The target is a cysteine-rich CPCC domain-containing protein from Spirosomataceae.

Target sequence: MTKYTCPCCGYRTMDLGPGHYEICPVCFWEDDPIQKQNPNYDGGANKVSLRAGQQNFINFGACEEDMRVYTRPPNNEELRDVDWRQLN

Starting nanobody, numbered sequentially along the chain: QVQLQESGGGLVQAGGSLRLSCKASGITSSFYKATWYRQAPGKERELVALIRRDGSIKTVDSVKGRFTISRDNVQNTVYLEMNNLKPEDTAVYYCNAVFVDGAQQYWGQGTQVTVSS

Folding the sequences together gives this model.
């Protein structure tokens, strides 16, 4: 079975389906279903919104600046989901 | 290698209590986040409760007021205290942990909880 896509970084890193508060090992995004449903909401498990987290990953490789020390690059089995798109 | 070992499961009658433990071995750093999930037969694994390094806790509504997550950072152990158990709590309970030295998550093998009416 393939892993599920992290909504923040777009890599297939998640063992569980959406909304189970799993932490992505690549970008350190915690998969909070409220923040996924409300991409501008920054009051959930993450201190940034999903939209901001996506841009942060592009800019410095983590969902939040403070989380850069915990992240790592995707491995060979953690492929980028071809259907994933950064939110507008 | 890092291992998580759950214990404390078993058979209990409705209204009873159990305390699950998840002990980490092979690592000396503390939990960044520890989570209990459960999986009933034929269902997807679901969140039960989590505790983060800063002490914040999330507990799902179906067990709120009955289940309490806690941890012992000296023993590298996370607990789930389960009170007023119901048949719908019957599941395999899994521990998941992320430690402060990296983003790698670890899974335990699970412990069975069976609540009879």
């Amino acid at each position: 079975m393939t892993k599920y896509t992290c909504p923040c970084c777009g890599y297939r890193t998640m063992d569980l389906g959406p909304g189970h508060y799993e932490i992505c090992p690549v970008c350190f995004w915690e998969d909070d279903p409220i923040q996924k449903q409300n991409p501008n909401y920054d009051g959930g498990a993450n201190k940034v919104s999903l939209r901001a987290g996506q841009q942060n990953f592009i800019n410095f490789g983590a969902c939040e600046e403070d989380m850069r020390v915990y992240t790592r690059p995707p491995n060979n089995e953690e492929l980028r989901d071809v259907d994933w798109r950064q939110l507008n | 290698q890092v291992q998580l070992q759950e214990s404390g499961g078993g058979l209990v009658q409705a209204g009873g209590s159990l305390r699950l433990s998840c002990k980490a071995s092979g690592i000396t750093s503390s939990f960044y986040k520890a989570t209990w999930y459960r999986q009933a037969p034929g269902k997807e694994r679901e969140l039960v409760a989590l505790i983060r390094r800063d002490g914040s806790i999330k507990t799902v509504d179906s067990v709120k007021g009955r289940f309490t997550i806690s941890r012992d950072n000296v023993q590298n152990t996370v607990y789930l205290e389960m009170n007023n158990l119901k048949p719908e709590d019957t599941a395999v309970y899994y521990c998941n942990a992320v430690f402060v030295d990296g983003a790698q998550q670890y899974w335990g093998q699970g412990t069975q909880v069976t609540v009879s009416s």

All structures and binding effects here were computed, and only experiments could confirm them.

## Step 1: Positions 52 and 103

The nanobody mutations Arg52→Gly/Ala103→Arg were predicted to diminish binding. In CDR2, glycine gave up Arg52's salt bridge to target Glu30. In CDR3, Ala103 had nestled against target Pro25, Phe28 and Tyr70, sharing a backbone hydrogen bond with Tyr70, whereas arginine only grazed Val69 and Tyr70. The nanobody also shifted on the target, and the starting design remained the running best.

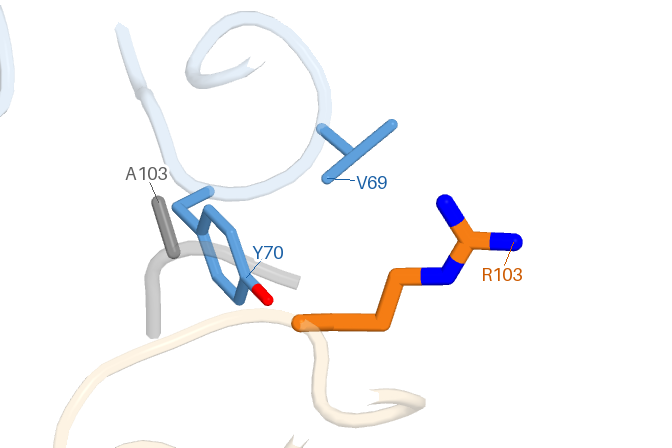
Ala103→Arg near target Val69 and Tyr70, with the old binder overlaid on the new pose, the old side chain gray, the new one orange and target residues blue. Throughout, dashed lines are the polar contacts of just the one model drawn; a bond that most other predictions lack is treated as absent in the text.

## Step 2: Positions 100 and 103

Val100→Trp/Ala103→Ser, both in CDR3, was computed to be unfavorable. Tryptophan rested against target Tyr70, which valine had only skimmed, but Ser103 kept none of alanine's contacts, and the nanobody's Tyr32 lost touch with Tyr70. The added aromatic contact apparently could not cover those losses.

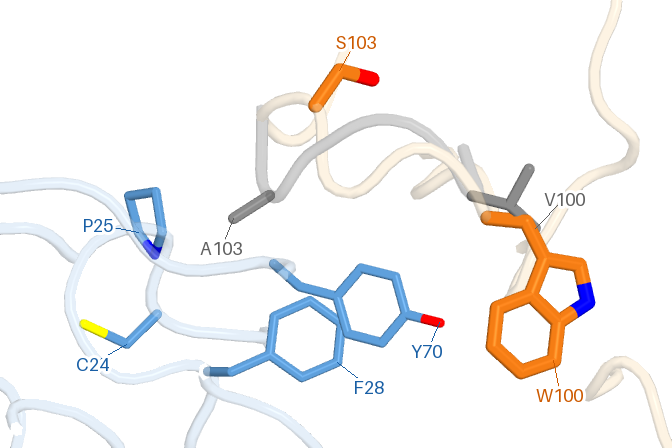
Val100→Trp/Ala103→Ser beside target Cys24, Pro25, Phe28 and Tyr70.

## Step 3: Positions 32 and 52

With Tyr32→Ser/Arg52→Asn, binding was predicted to diminish sharply, and the complex could not be modelled reliably. Tyr32, in CDR1, had lain against target Ile23, Phe28 and Tyr70. Serine is probably too small to cover that hydrophobic patch, and neutral asparagine cannot form a salt bridge with target Glu30.

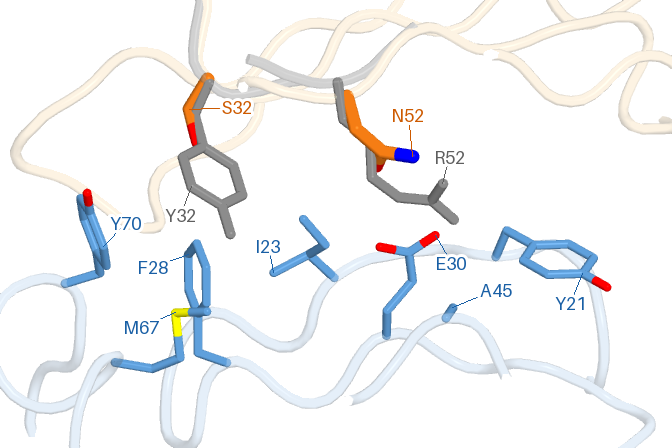
Tyr32→Ser/Arg52→Asn overlaid on the earlier pose, near target Ile23, Phe28, Glu30 and Tyr70.

## Step 4: Positions 50 and 52

The CDR2 pair Leu50→His/Arg52→Ile was computed to be unfavorable. Leucine had leaned on target Tyr21, while the more polar histidine hardly reached it, and isoleucine lacked the charge to pair with target Glu30. Every replacement of Arg52 had now fared poorly, though always alongside a second mutation.

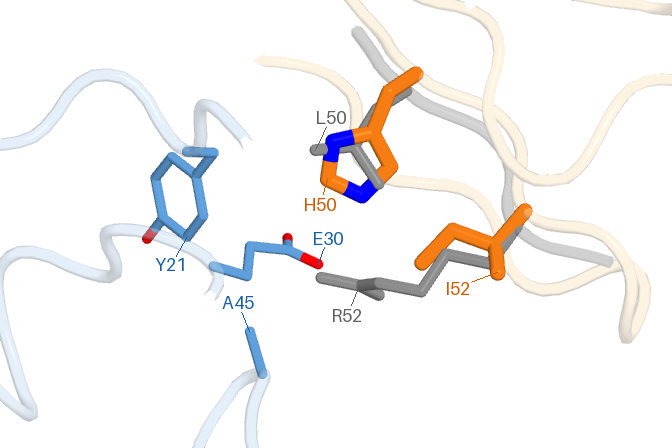
Leu50→His/Arg52→Ile near target Tyr21, Glu30 and Ala45.

## Step 5: Position 102

Gly102→Ala, in CDR3, left predicted binding essentially unchanged. Both residues merely brushed target Tyr70. Next door, the nanobody's Ala103 exchanged target Pro25 and Phe28 for Thr71 and Arg72, suggesting some freedom in how this loop settles. The mutation was not kept.

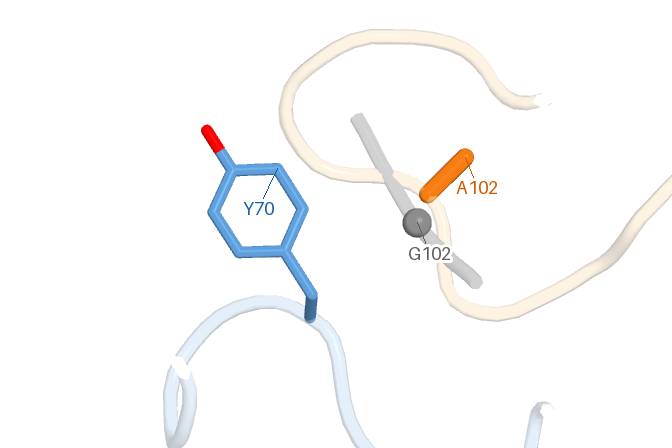
Gly102→Ala beside target Tyr70.

## Step 6: Position 33

Lys33→Arg, in CDR1, was predicted to diminish binding. Arginine preserved the hydrogen bond to the target's Tyr21 backbone, the contact with Ile23 and the salt bridge to Glu30, but fitted less closely against Glu30. Despite gains elsewhere, the nanobody's Tyr32 lost target Ile23 and its Ala103 lost Pro25. The bulkier tip may have disturbed the surrounding fit.

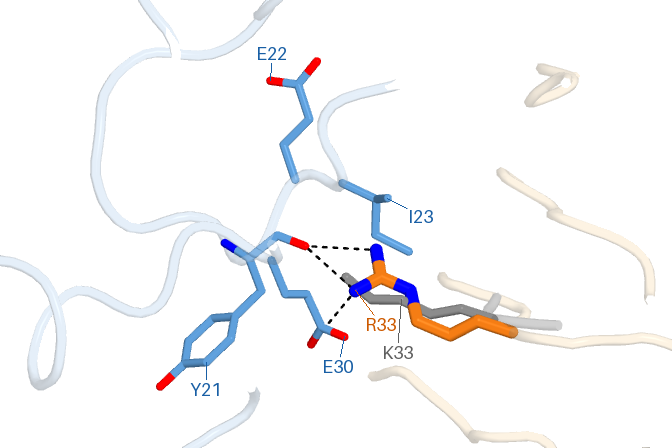
Lys33→Arg among target Tyr21, Glu22, Ile23 and Glu30.

## Step 7: Positions 32 and 53

The computed effect of Tyr32→Phe/Arg53→Gly was unfavorable. Phenylalanine still met target Ile23 and Phe28 but no longer Tyr70, and glycine removed the hydrogen bond from CDR2's Arg53 to that same tyrosine. Two links to Tyr70 vanished together, so neither mutation could be blamed alone.

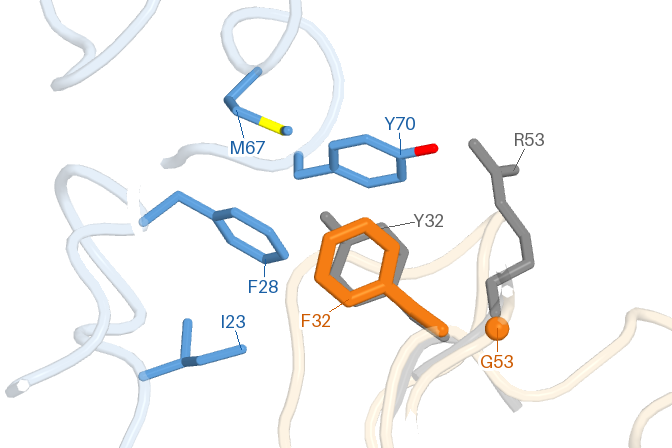
Tyr32→Phe/Arg53→Gly near target Ile23, Phe28, Met67 and Tyr70.

## Step 8: Positions 32 and 58

Tyr32→Ser/Lys58→Asp was computed to be strongly unfavorable, yielding no trustworthy arrangement of the complex. Besides removing the ring at position 32, it replaced a CDR2 lysine that had lain against target Tyr21 with a short, acidic residue. Ser32 was common to both steep drops so far, making it a suspect, although it was never tested alone.

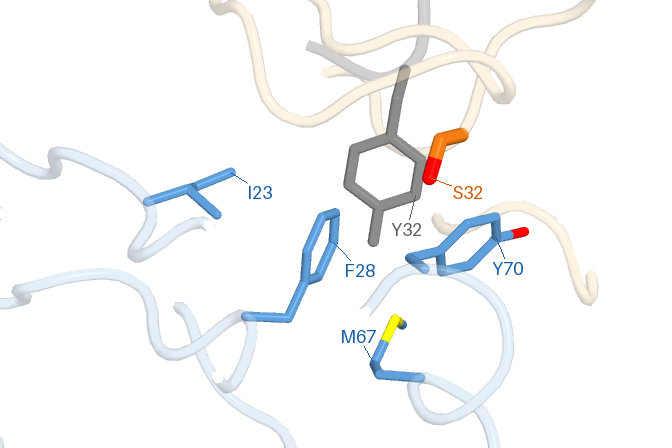
Tyr32→Ser with target Ile23, Phe28, Met67 and Tyr70.

## Step 9: Position 100

Val100→Gly was predicted to diminish binding. Neither residue made more than glancing contact with target Tyr70, but the nanobody's Gln105 lost its hydrogen bond to target Asp15 and its close fit against Glu22. Glycine may have loosened CDR3, although the contacts did not establish that.

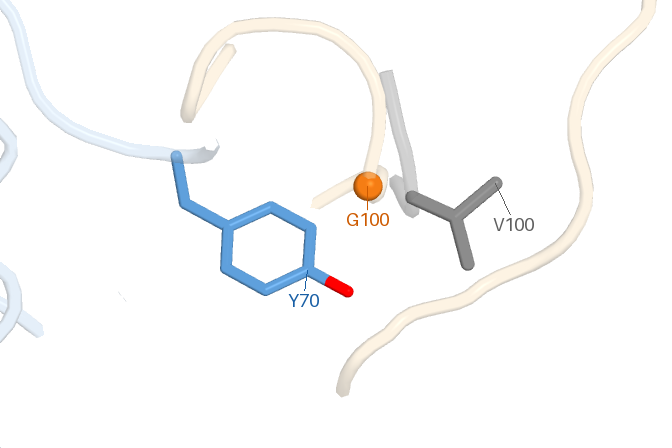
Val100→Gly beside target Tyr70.

## Step 10: Position 103

On its own, Ala103→Ile was computed to be unfavorable. Isoleucine settled against target Arg72, abandoning Pro25, Phe28 and the backbone hydrogen bond with Tyr70. Together with the arginine and serine variants, this suggested a niche with little room for anything larger than a methyl group.

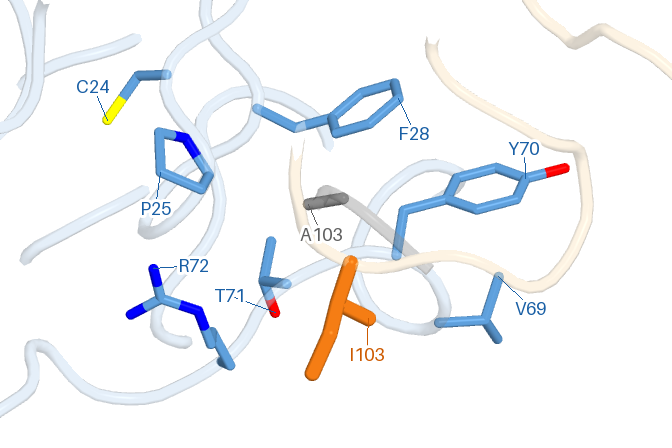
Ala103→Ile near target Pro25, Phe28, Tyr70 and Arg72.

## Step 11: Position 50

Binding was predicted to diminish with Leu50→Pro. The contact with target Tyr21 disappeared and the nanobody moved, separating its Tyr32 from target Ile23 and Tyr70 and breaking Lys33's hydrogen bond to the Tyr21 backbone. Proline lacks leucine's reach and may also have distorted the strand, and the new contacts evidently did not compensate.

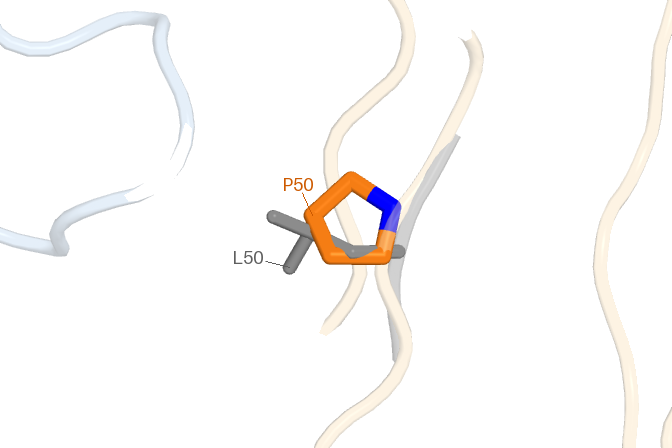
Leu50→Pro, with the old binder overlaid on the new pose and no target residue close enough to draw.

## Step 12: Position 58

Lys58→Ile was computed to be unfavorable. Isoleucine still lay against target Tyr21, so the local contact did not explain the result. The losses came elsewhere, including hydrogen bonds from the nanobody's Arg45 to target His20 and from its Gln105 to Asp15. Lysine's positive charge may simply suit this acidic target better.

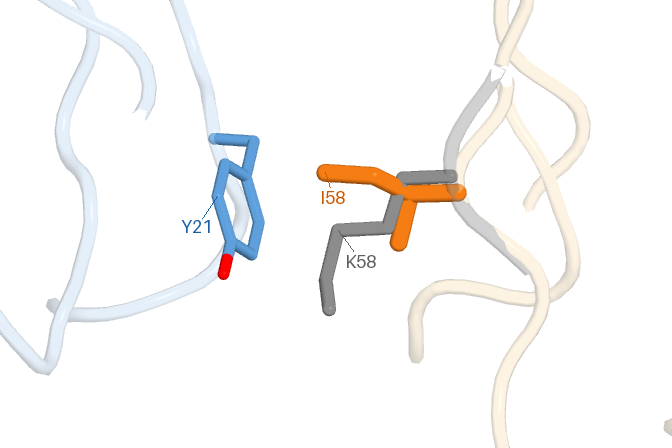
Lys58→Ile against target Tyr21.

## Step 13: Position 33

Lys33→Ile was predicted to diminish binding severely, leaving no dependable model of the complex. Isoleucine has no amino group to donate a hydrogen bond to the target's Tyr21 backbone or to pair with Glu30. Since arginine had retained both interactions and cost less, charge seemed central here, with lysine's slimmer shape fitting best.

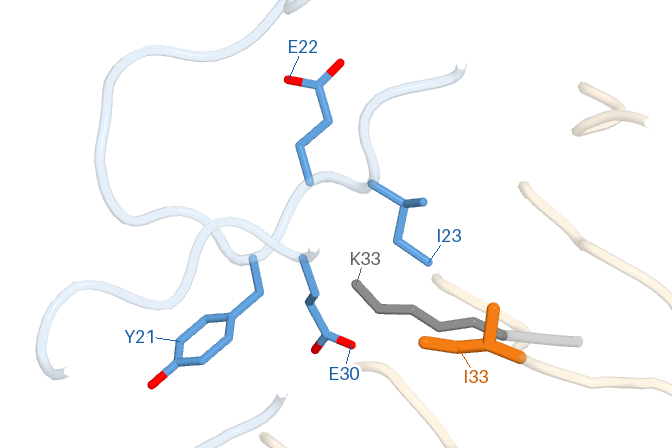
Lys33→Ile with target Tyr21, Glu22, Ile23 and Glu30.

## Step 14: Position 32

Tyr32→His was computed to be unfavorable. The smaller, more polar ring reached only target Phe28, letting go of Ile23 and Tyr70, and the nanobody's Ala103 lost its backbone hydrogen bond with Tyr70. This single mutation supported the idea that the patch needs tyrosine's full span.

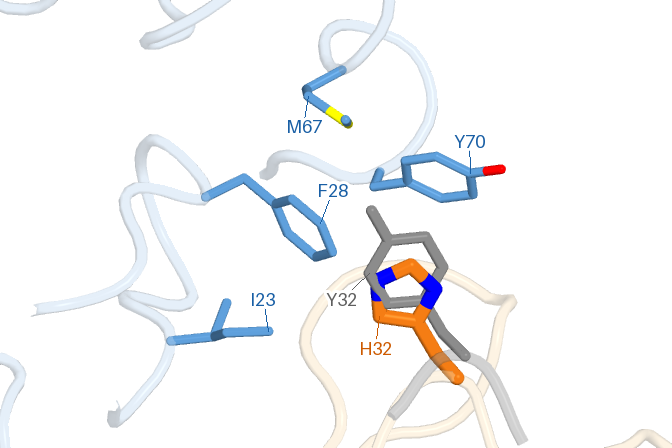
Tyr32→His near target Ile23, Phe28, Met67 and Tyr70.

## Step 15: Positions 102 and 103

Gly102→Lys/Ala103→Gly was predicted to boost binding and became the running best. The contacts offered little explanation: Lys102 only skimmed target Tyr70, and Gly103 touched Pro25, Phe28 and Tyr70 more lightly than alanine had. Glycine may have eased the loop through a tight space, or lysine may have complemented the target's negative charge, but the two effects were not separated.

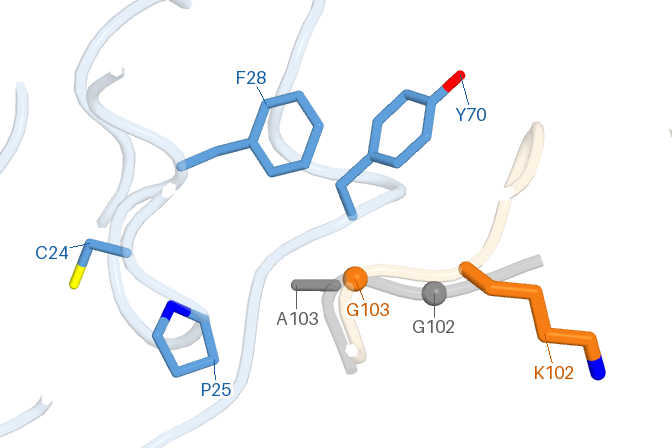
Gly102→Lys/Ala103→Gly beside target Cys24, Pro25, Phe28 and Tyr70.

## Step 16: Position 100

Added to that new running best, Val100→Met was computed to be favorable and was kept. Like valine, methionine only brushed target Tyr70. The nanobody's Gln105 traded target Asp15 and Glu22 for a hydrogen bond to the Ile23 backbone. That bond had also appeared in unfavorable variants, so the cause of the gain remained unclear.

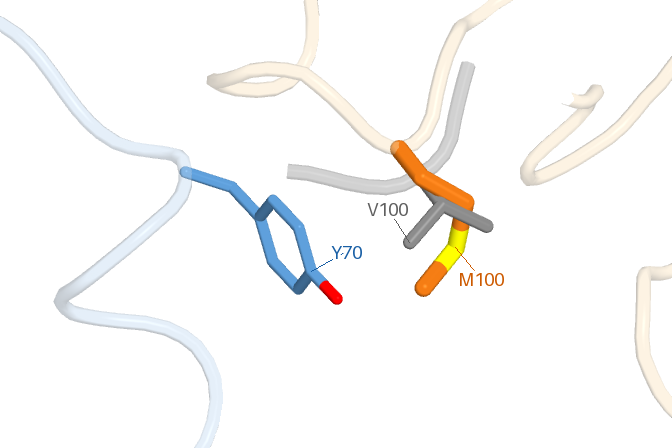
Val100→Met beside target Tyr70.

## What the predictions favor

The best design overall carried Val100→Met/Gly102→Lys/Ala103→Gly. It was predicted to bind far better than the starting nanobody, with a confidently modelled interface.

Final sequence: QVQLQESGGGLVQAGGSLRLSCKASGITSSFYKATWYRQAPGKERELVALIRRDGSIKTVDSVKGRFTISRDNVQNTVYLEMNNLKPEDTAVYYCNAVFMDKGQQYWGQGTQVTVSS

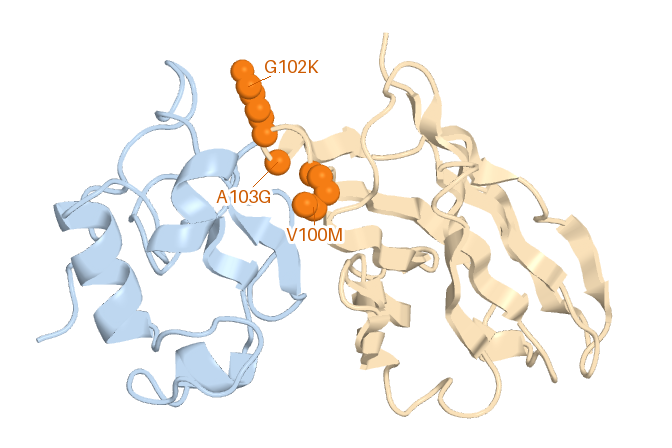
The final complex, with the target pale blue, the binder pale orange and the side chains that differ from the start shown as orange spheres.

The predictions favored a binder with tyrosine at 32, spanning target Ile23, Phe28 and Tyr70, and lysine at 33, engaging Glu30 and the Tyr21 backbone. Arg52 supplied a second positive charge for Glu30, while the binder's Leu47, hydrophobic Leu50 and long, basic Lys58 surrounded target Tyr21. Framework residues Tyr37, Arg45 and Trp107 met target Leu16, and CDR3's Val98 met Phe28, though these four were never varied.

The computed gains came in CDR3, from methionine at 100 and lysine at 102 paired with glycine at 103, none of which made firm contact with the target. The predictions argued against smaller residues at 32, any loss of positive charge at 33, 52 or 58, proline at 50, glycine at 100, and side chains larger than alanine at 103.